A helical proline lies among small and nonpolar side chains at this site on a phosphocholine cytidylyltransferase family protein from Aestuariivirga. Every structure and binding effect described here is calculated, not measured.

Target: MAAGRGVRMGPRGQSIPKGFIEVGGRTLVSRSLSLLAAAGIRDVTIVTGHLAENYAGLAPVPGLAVATLHNPLFAEKGSFESLRVGLGAMGGPFLLLESDIIYEPRALATVLESGHDSVILTSGPTGAGDEVYVWADDHHGVARFRGMSKQRTTHPDAPFGELVGISKISAALAHSLSIHADEAKPDSDYESAVVRAAGDTRIACLRVDDLLWGEIDDEAMLARVEAHLWPRLVALG

Starting nanobody: QLQLVESGGGLVQAGGSMRLSCAASRNIAYAAVGWHRQAPGKQRELVAKIFVRLTFYADSVKGRFTISRDNTKNTVYLQMNSLKVEDTAVYYCAANPIVEDREYWGQGTQVTVSS

This is the structural model for those sequences.
Amino acid sequence: MAAGRGVRMGPRGQSIPKGFIEVGGRTLVSRSLSLLAAAGIRDVTIVTGHLAENYAGLAPVPGLAVATLHNPLFAEKGSFESLRVGLGAMGGPFLLLESDIIYEPRALATVLESGHDSVILTSGPTGAGDEVYVWADDHHGVARFRGMSKQRTTHPDAPFGELVGISKISAALAHSLSIHADEAKPDSDYESAVVRAAGDTRIACLRVDDLLWGEIDDEAMLARVEAHLWPRLVALG
Amino acid sequence: QLQLVESGGGLVQAGGSMRLSCAASRNIAYAAVGWHRQAPGKQRELVAKIFVRLTFYADSVKGRFTISRDNTKNTVYLQMNSLKVEDTAVYYCAANPIVEDREYWGQGTQVTVSS
């Protein structure tokens, strides 16, 4: 969940985990934990990497048990190794969230309300410039995950949507991801693992066309979020 | 500032029904909104909560109470059916707008269930 490298922010030579970036007076991770608690989640595991000790000081959230699990290979491996570490500690089913996103409450409700065992949430076009595109095929009125890629040209047809980084993972999908994790190259990302697992396990894609959300990887993205996205999130109430 | 005003309380016979309303001074469509109650001499307890479309209920009221929302009126309702004497309490509306790290409370409305 929060296993990526920290974002280097502020004065020269400083860095913090991406989940500790602040928007609207709160860190991304603190905001996500509050939203998860409001949505009825009781247990959260944070997979840590760079600056893991920062997570030890998280303020408690009433009704929510938070544990951390360190990924010692965070500097050498892609996001898939963080997923592997989390999968080793957890059975399914679970909700998988990126730690470097800010999003409106509908994101969680849409995934949690779904009757499908495994779900990937997508949005409409963001224009952010770092999109992960998701493709899906229609199966009797259900958008079934076919693939995802940062390259728009990986498939000839139009993407179903853009990956938000919130997914519901069934026990069957978690098992399939574990198998493909053992077969993956050291520098694989979790998107590659999900594509391979989709051959074994059905994954539904959901689209919320007007979803307010954003990813924050650097100061430019933070500035854009603060200028354009945050006022819209505040206006939602 | 967010202001919450409860209404709809009063006296009702056991077995009866009542609907409480919580009117908000601004949009609360994406706030976590809960109904709490406090009987005399007891601690305040959560009765029902709504978050977007997700609903949650205390075991003591499941099947009897229904929380709902009308976003066009900025209002959250608590429909209370098959009322019991032990449901007698002051009922409070609380809202936690997710973009703010703050919880807002109404003044409360009395519900009295007579045998």

Numbering is sequential along each chain. That proline, target Pro105, meets all three binding loops of the nanobody: Tyr30 in CDR1, Phe51 and Val52 in CDR2, and Ile98 in CDR3. Mutations always belong to the binder. Each mutant is built from and compared with the reference, the best design so far.

## Mutant 1

Problem: What do p.Arg26Ala and p.Asn27Pro do in CDR1?

Solution: Computed binding is about level, and the start remains the reference. Binder position 26 has no steady contact either way. Pro27 gives up a hydrogen bond to the target's Leu236 backbone, perhaps offset by new bonds elsewhere to target Glu104 and Gly237.

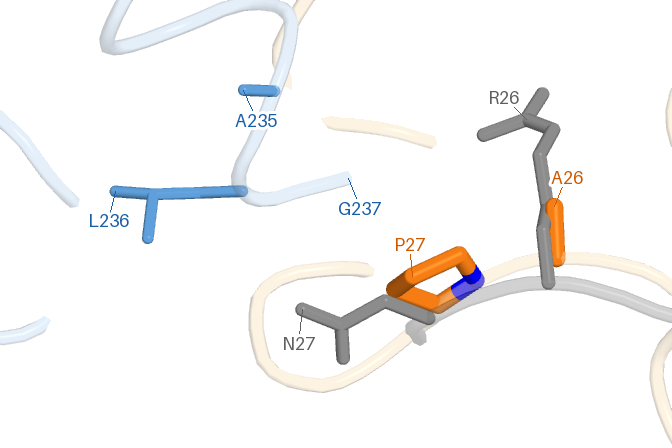
Mutations p.Arg26Ala and p.Asn27Pro with target Leu236 and Gly237 (old side chains gray, new orange, target blue). Here and below, any dashes link polar atoms that lie close in one sampled model; some don't hold up in repeat predictions, and the text doesn't count them.

## Mutant 2

Problem: How do p.Val52Leu and p.Arg53Ser fare in CDR2?

Solution: They score below the reference. Leu52 still touches target Pro105 and Ala109, but Ser53 offers target Glu113 only a hydrogen bond in place of a salt bridge. Binder Phe51 and Leu54 also lose some packing, so both charge and fit may matter.

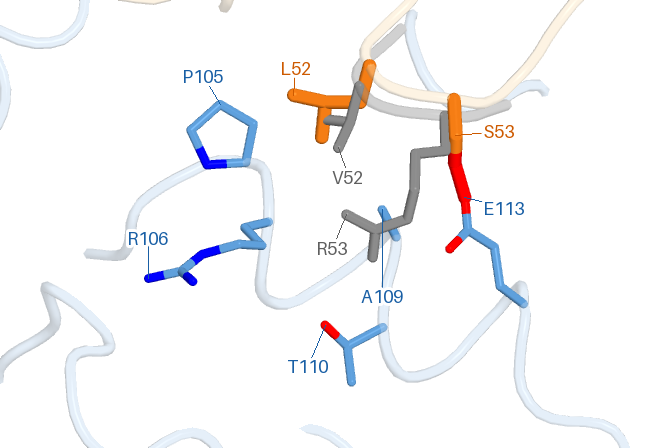
Mutations p.Val52Leu and p.Arg53Ser with target Pro105, Ala109 and Glu113.

## Mutant 3

Problem: What follows from p.Tyr30Val in CDR1 with p.Leu54Phe in CDR2?

Solution: Computed binding goes down sharply, and no reliable pose emerges. In the reference, Tyr30 covers target Pro105, Arg106 and Leu236, while Leu54 fits against target Ala39, Ala109 and Leu112. Valine may be too short, or phenylalanine too bulky.

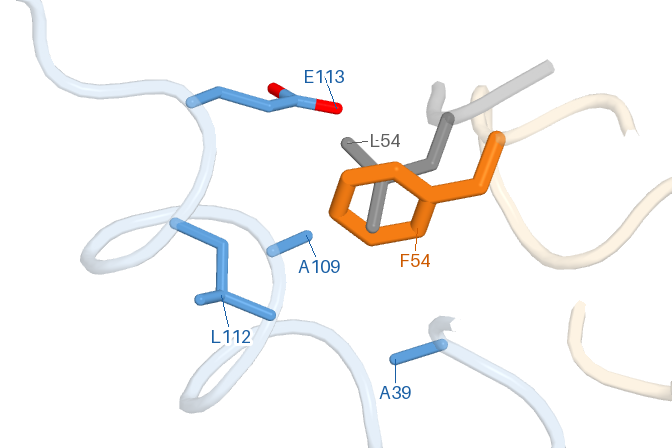
Mutation p.Leu54Phe with target Ala39, Ala109 and Leu112.

## Mutant 4

Problem: How does CDR3 respond to p.Val99Gln and p.Asp101Asn?

Solution: Computed binding goes up, making this the reference. Gln99 stays against target Trp230 and trades packing on Leu233 and Val234 for a hydrogen bond to the Leu233 backbone. Asn101 touches target Arg26 as aspartate does. The new bond plausibly helps, although neither mutation is tested alone.

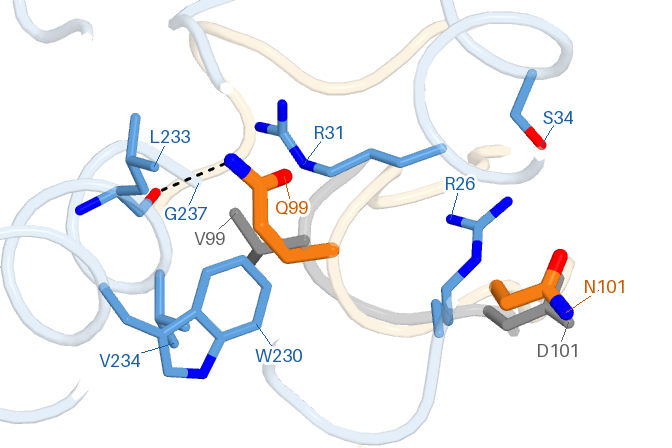
Mutations p.Val99Gln and p.Asp101Asn with target Arg26, Trp230 and Leu233.

## Mutant 5

Problem: What happens with p.Ile98Asn and the reversal p.Asn101Asp in CDR3?

Solution: The calculation favors the pair, and both carry forward. Asn98 leaves target Leu35 for Pro105 and Gly237, and hydrogen-bonds to target Arg31 and the backbones of Leu233 and Gly237. Binder position 101 still rests on target Arg26. An amide can both donate and accept hydrogen bonds, which may suit this spot.

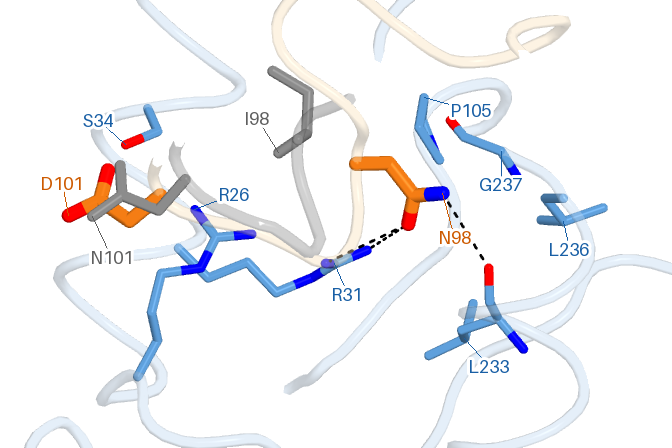
Mutations p.Ile98Asn and p.Asn101Asp with target Arg26, Arg31, Leu233 and Gly237.

## Mutant 6

Problem: Where does p.Ile28Leu in CDR1 with p.Arg53His in CDR2 rank?

Solution: It scores below the reference. Binder position 28 has little contact either way. His53 touches target Ala109 and hydrogen-bonds to Glu113, but the salt bridge disappears, as do some contacts of binder Tyr30. Mostly neutral histidine is probably a poorer partner for glutamate.

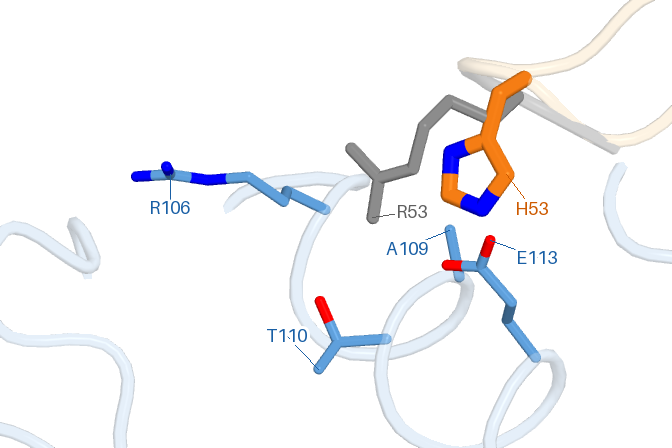
Mutation p.Arg53His with target Ala109 and Glu113.

## Mutant 7

Problem: What does p.Asn98His do alone in CDR3?

Solution: It scores above the reference and replaces it. His98 keeps hydrogen bonds to target Arg31 and the Leu233 backbone, and now also lies against Leu233. It releases target Gly237, which binder Asn27 and Ala29 take up, while binder Tyr30 gains a bond to target Glu104. The ring seems to combine polar bonding with useful packing.

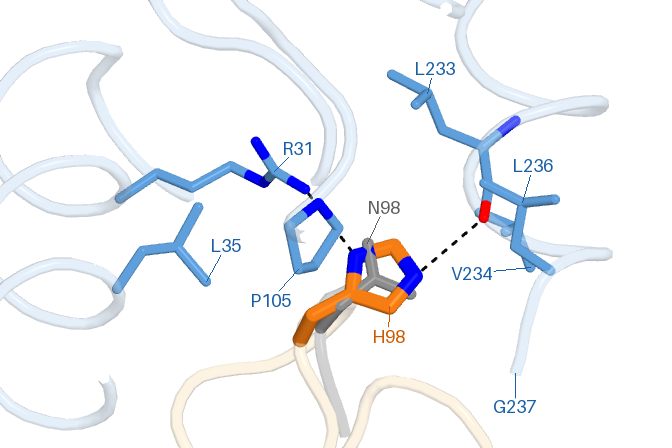
Mutation p.Asn98His with target Arg31, Pro105 and Leu233.

## Mutant 8

Problem: How do p.Ala29Phe and p.Tyr30Phe fare in CDR1?

Solution: Computed binding goes down. Phe29 only grazes target Gly237, losing alanine's backbone hydrogen bond. Phe30 preserves the ring packing but lacks the hydroxyl to bond with target Glu104. Either loss could contribute.

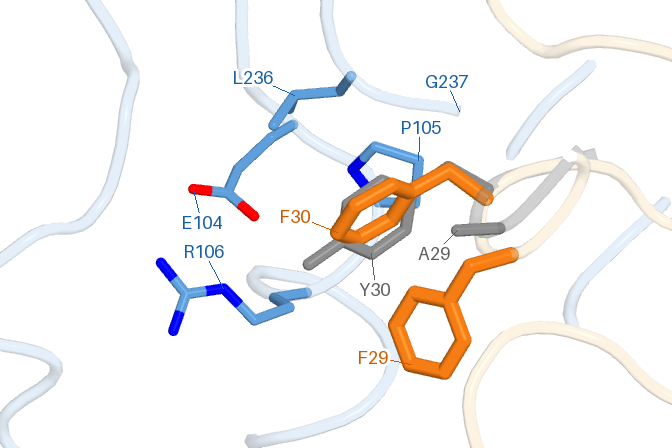
Mutations p.Ala29Phe and p.Tyr30Phe with target Glu104, Pro105 and Gly237.

## Mutant 9

Problem: What is the effect of p.Val52Leu by itself in CDR2?

Solution: The calculation disfavors it. Leu52 reaches target Arg106 as well as Pro105 and Ala109, but binder Tyr30, Lys49 and Phe51 lose contacts with target Glu104, Ala38 and Leu35, respectively. The longer side chain may crowd its neighbors.

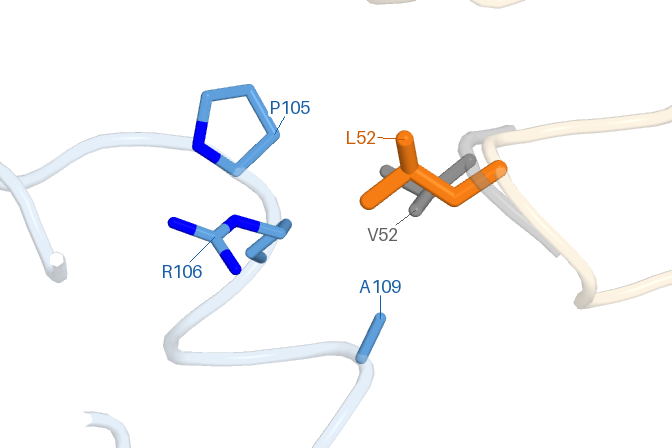
Mutation p.Val52Leu with target Pro105, Arg106 and Ala109.

## Mutant 10

Problem: What comes of pairing p.Tyr30Trp in CDR1 with p.Phe51Tyr in CDR2?

Solution: The mutant scores far below the reference. Trp30 retains packing but loses hydrogen bonds to target Glu104 and Gly237. Tyr51 stays on target Ala38, Ala39 and Pro105 but leaves Leu35, suggesting that its hydroxyl fits this nonpolar patch poorly.

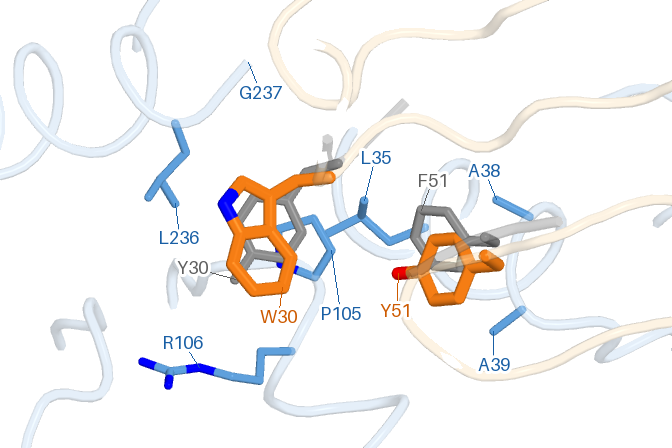
Mutations p.Tyr30Trp and p.Phe51Tyr with target Leu35, Ala38 and Pro105.

## Mutant 11

Problem: What if p.Tyr30His accompanies p.Phe51Tyr?

Solution: Computed binding goes down. His30 bonds to the target's Leu236 backbone but misses Glu104 and Arg106, perhaps because it is shorter than tyrosine. Tyr51 again parts from target Leu35.

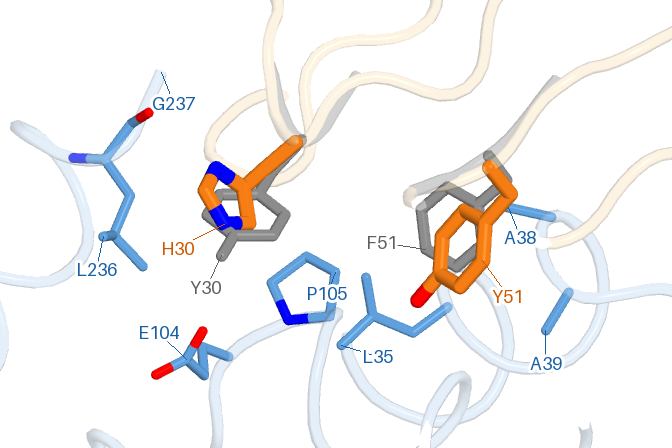
Mutations p.Tyr30His and p.Phe51Tyr with target Leu35, Glu104 and Leu236.

## Mutant 12

Problem: How does CDR3 respond to p.His98Met and p.Gln99Leu?

Solution: The calculation strongly disfavors them. Met98 shifts to target Leu35 and Ala38, while Leu99 lies against target Trp230, Leu233 and Val234. Both positions lose their hydrogen bonds, and CDR1 loses contacts with target Gly237. Nonpolar packing apparently cannot replace this network.

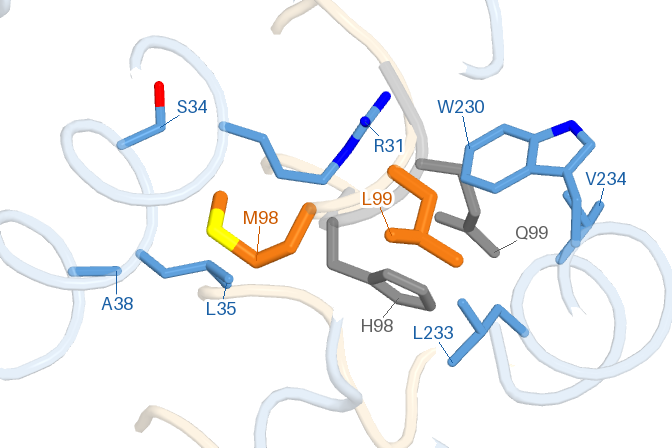
Mutations p.His98Met and p.Gln99Leu with target Arg31, Leu35 and Trp230.

## Mutant 13

Problem: What does p.Tyr30Trp do alone in CDR1?

Solution: It scores below the reference. Trp30 hydrogen-bonds to the target's Leu236 backbone instead of Glu104 and Gly237, and binder Ala29 loses its backbone bond too. The drop is smaller than in mutant 10, implying that p.Phe51Tyr adds a cost there.

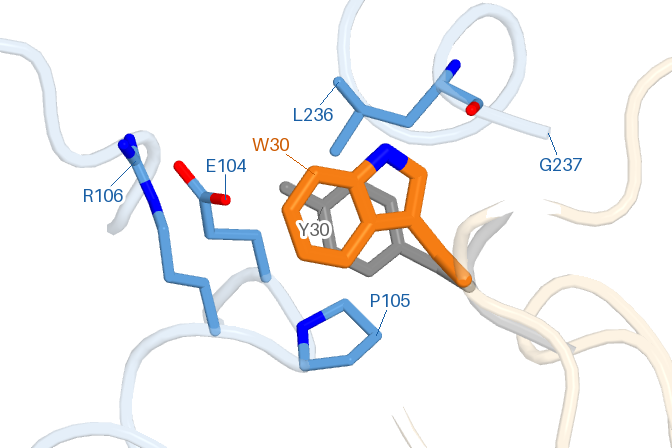
Mutation p.Tyr30Trp with target Glu104, Leu236 and Gly237.

## Mutant 14

Problem: What follows from p.Phe51Asn in CDR2 with p.Glu100Lys in CDR3?

Solution: Computed binding goes down steeply, with no dependable pose to explain why. Asn51 removes the ring that covers the patch around target Leu35, and Lys100 may put positive charge near target Arg26, which binder Glu100 only brushes.

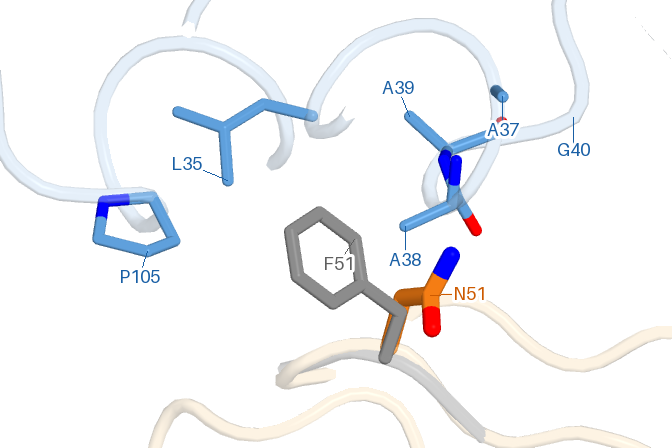
Mutation p.Phe51Asn, overlaid on the reference pose, with target Leu35, Ala39 and Pro105.

## Mutant 15

Problem: Where does p.Ala29Gly in CDR1 with p.His98Ile in CDR3 rank?

Solution: It scores far below the reference. Ile98 makes only glancing contacts, losing histidine's hydrogen bonds to target Arg26, Arg31 and Leu233. Binder Gly29 and Tyr30 lack the backbone bonds to target Gly237. Lost polarity and a more flexible CDR1 may share the cost.

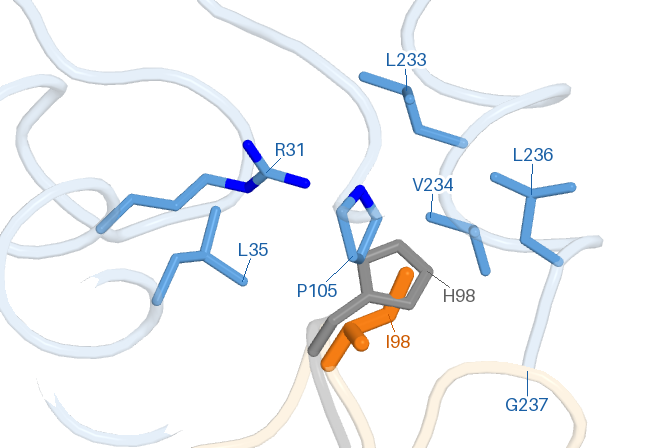
Mutation p.His98Ile with target Arg31, Pro105 and Leu233.

## Mutant 16

Problem: What happens with p.Tyr30Phe in CDR1 and p.Leu54Lys in CDR2?

Solution: The pair is heavily disfavored by the calculation, which cannot place the binder reliably. Phe30 lacks the hydroxyl for target Glu104, and Lys54 would bring a charge against target Ala39 and Ala109, but both explanations are tentative.

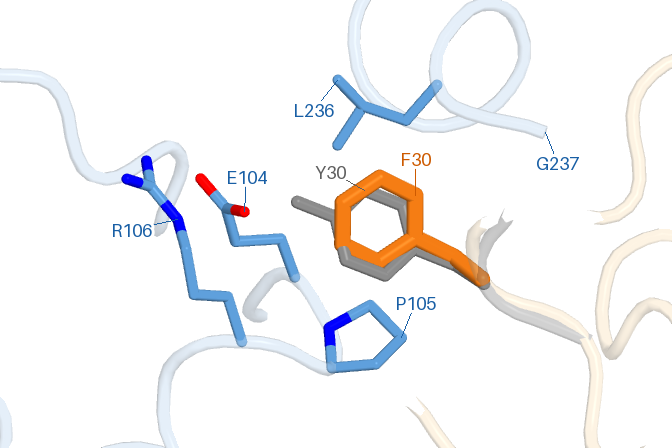
Mutation p.Tyr30Phe, overlaid on the reference pose, with target Glu104 and Pro105.

## What the target wants

Mutant 7 is the best design, with predicted binding far above the start and a confidently modelled interface. Its net mutations are p.Ile98His and p.Val99Gln.

Final nanobody: QLQLVESGGGLVQAGGSMRLSCAASRNIAYAAVGWHRQAPGKQRELVAKIFVRLTFYADSVKGRFTISRDNTKNTVYLQMNSLKVEDTAVYYCAANPHQEDREYWGQGTQVTVSS

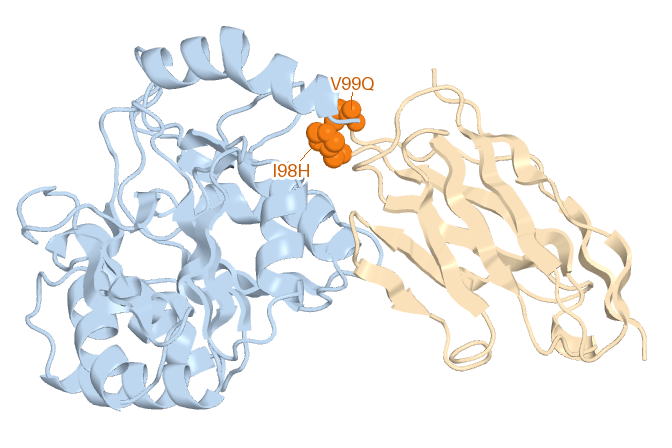
The whole final complex, target pale blue and binder pale orange, with side chains that differ from the start as orange spheres.

In CDR3, the predictions favor side chains that both pack and hydrogen-bond. His98 links target Arg31 to the Leu233 backbone. Gln99, never varied alone, lies on target Trp230 and bonds to the Val234 backbone. In CDR1, they favor Tyr30, with its ring on target Pro105 and its hydroxyl at Glu104, beside an Ala29 whose backbone holds target Gly237.

In CDR2, they favor closely fitted nonpolar residues, Phe51, Val52 and Leu54, over target Leu35, Ala39, Pro105 and Ala109, with positive Arg53 facing target Glu113. The evidence for binder positions 29, 53 and 54 comes only from paired mutations. The calculations argue against extra bulk at 30 or 52, polar groups at 51 or 54, loss of the charge at 53, and purely nonpolar side chains at 98 and 99.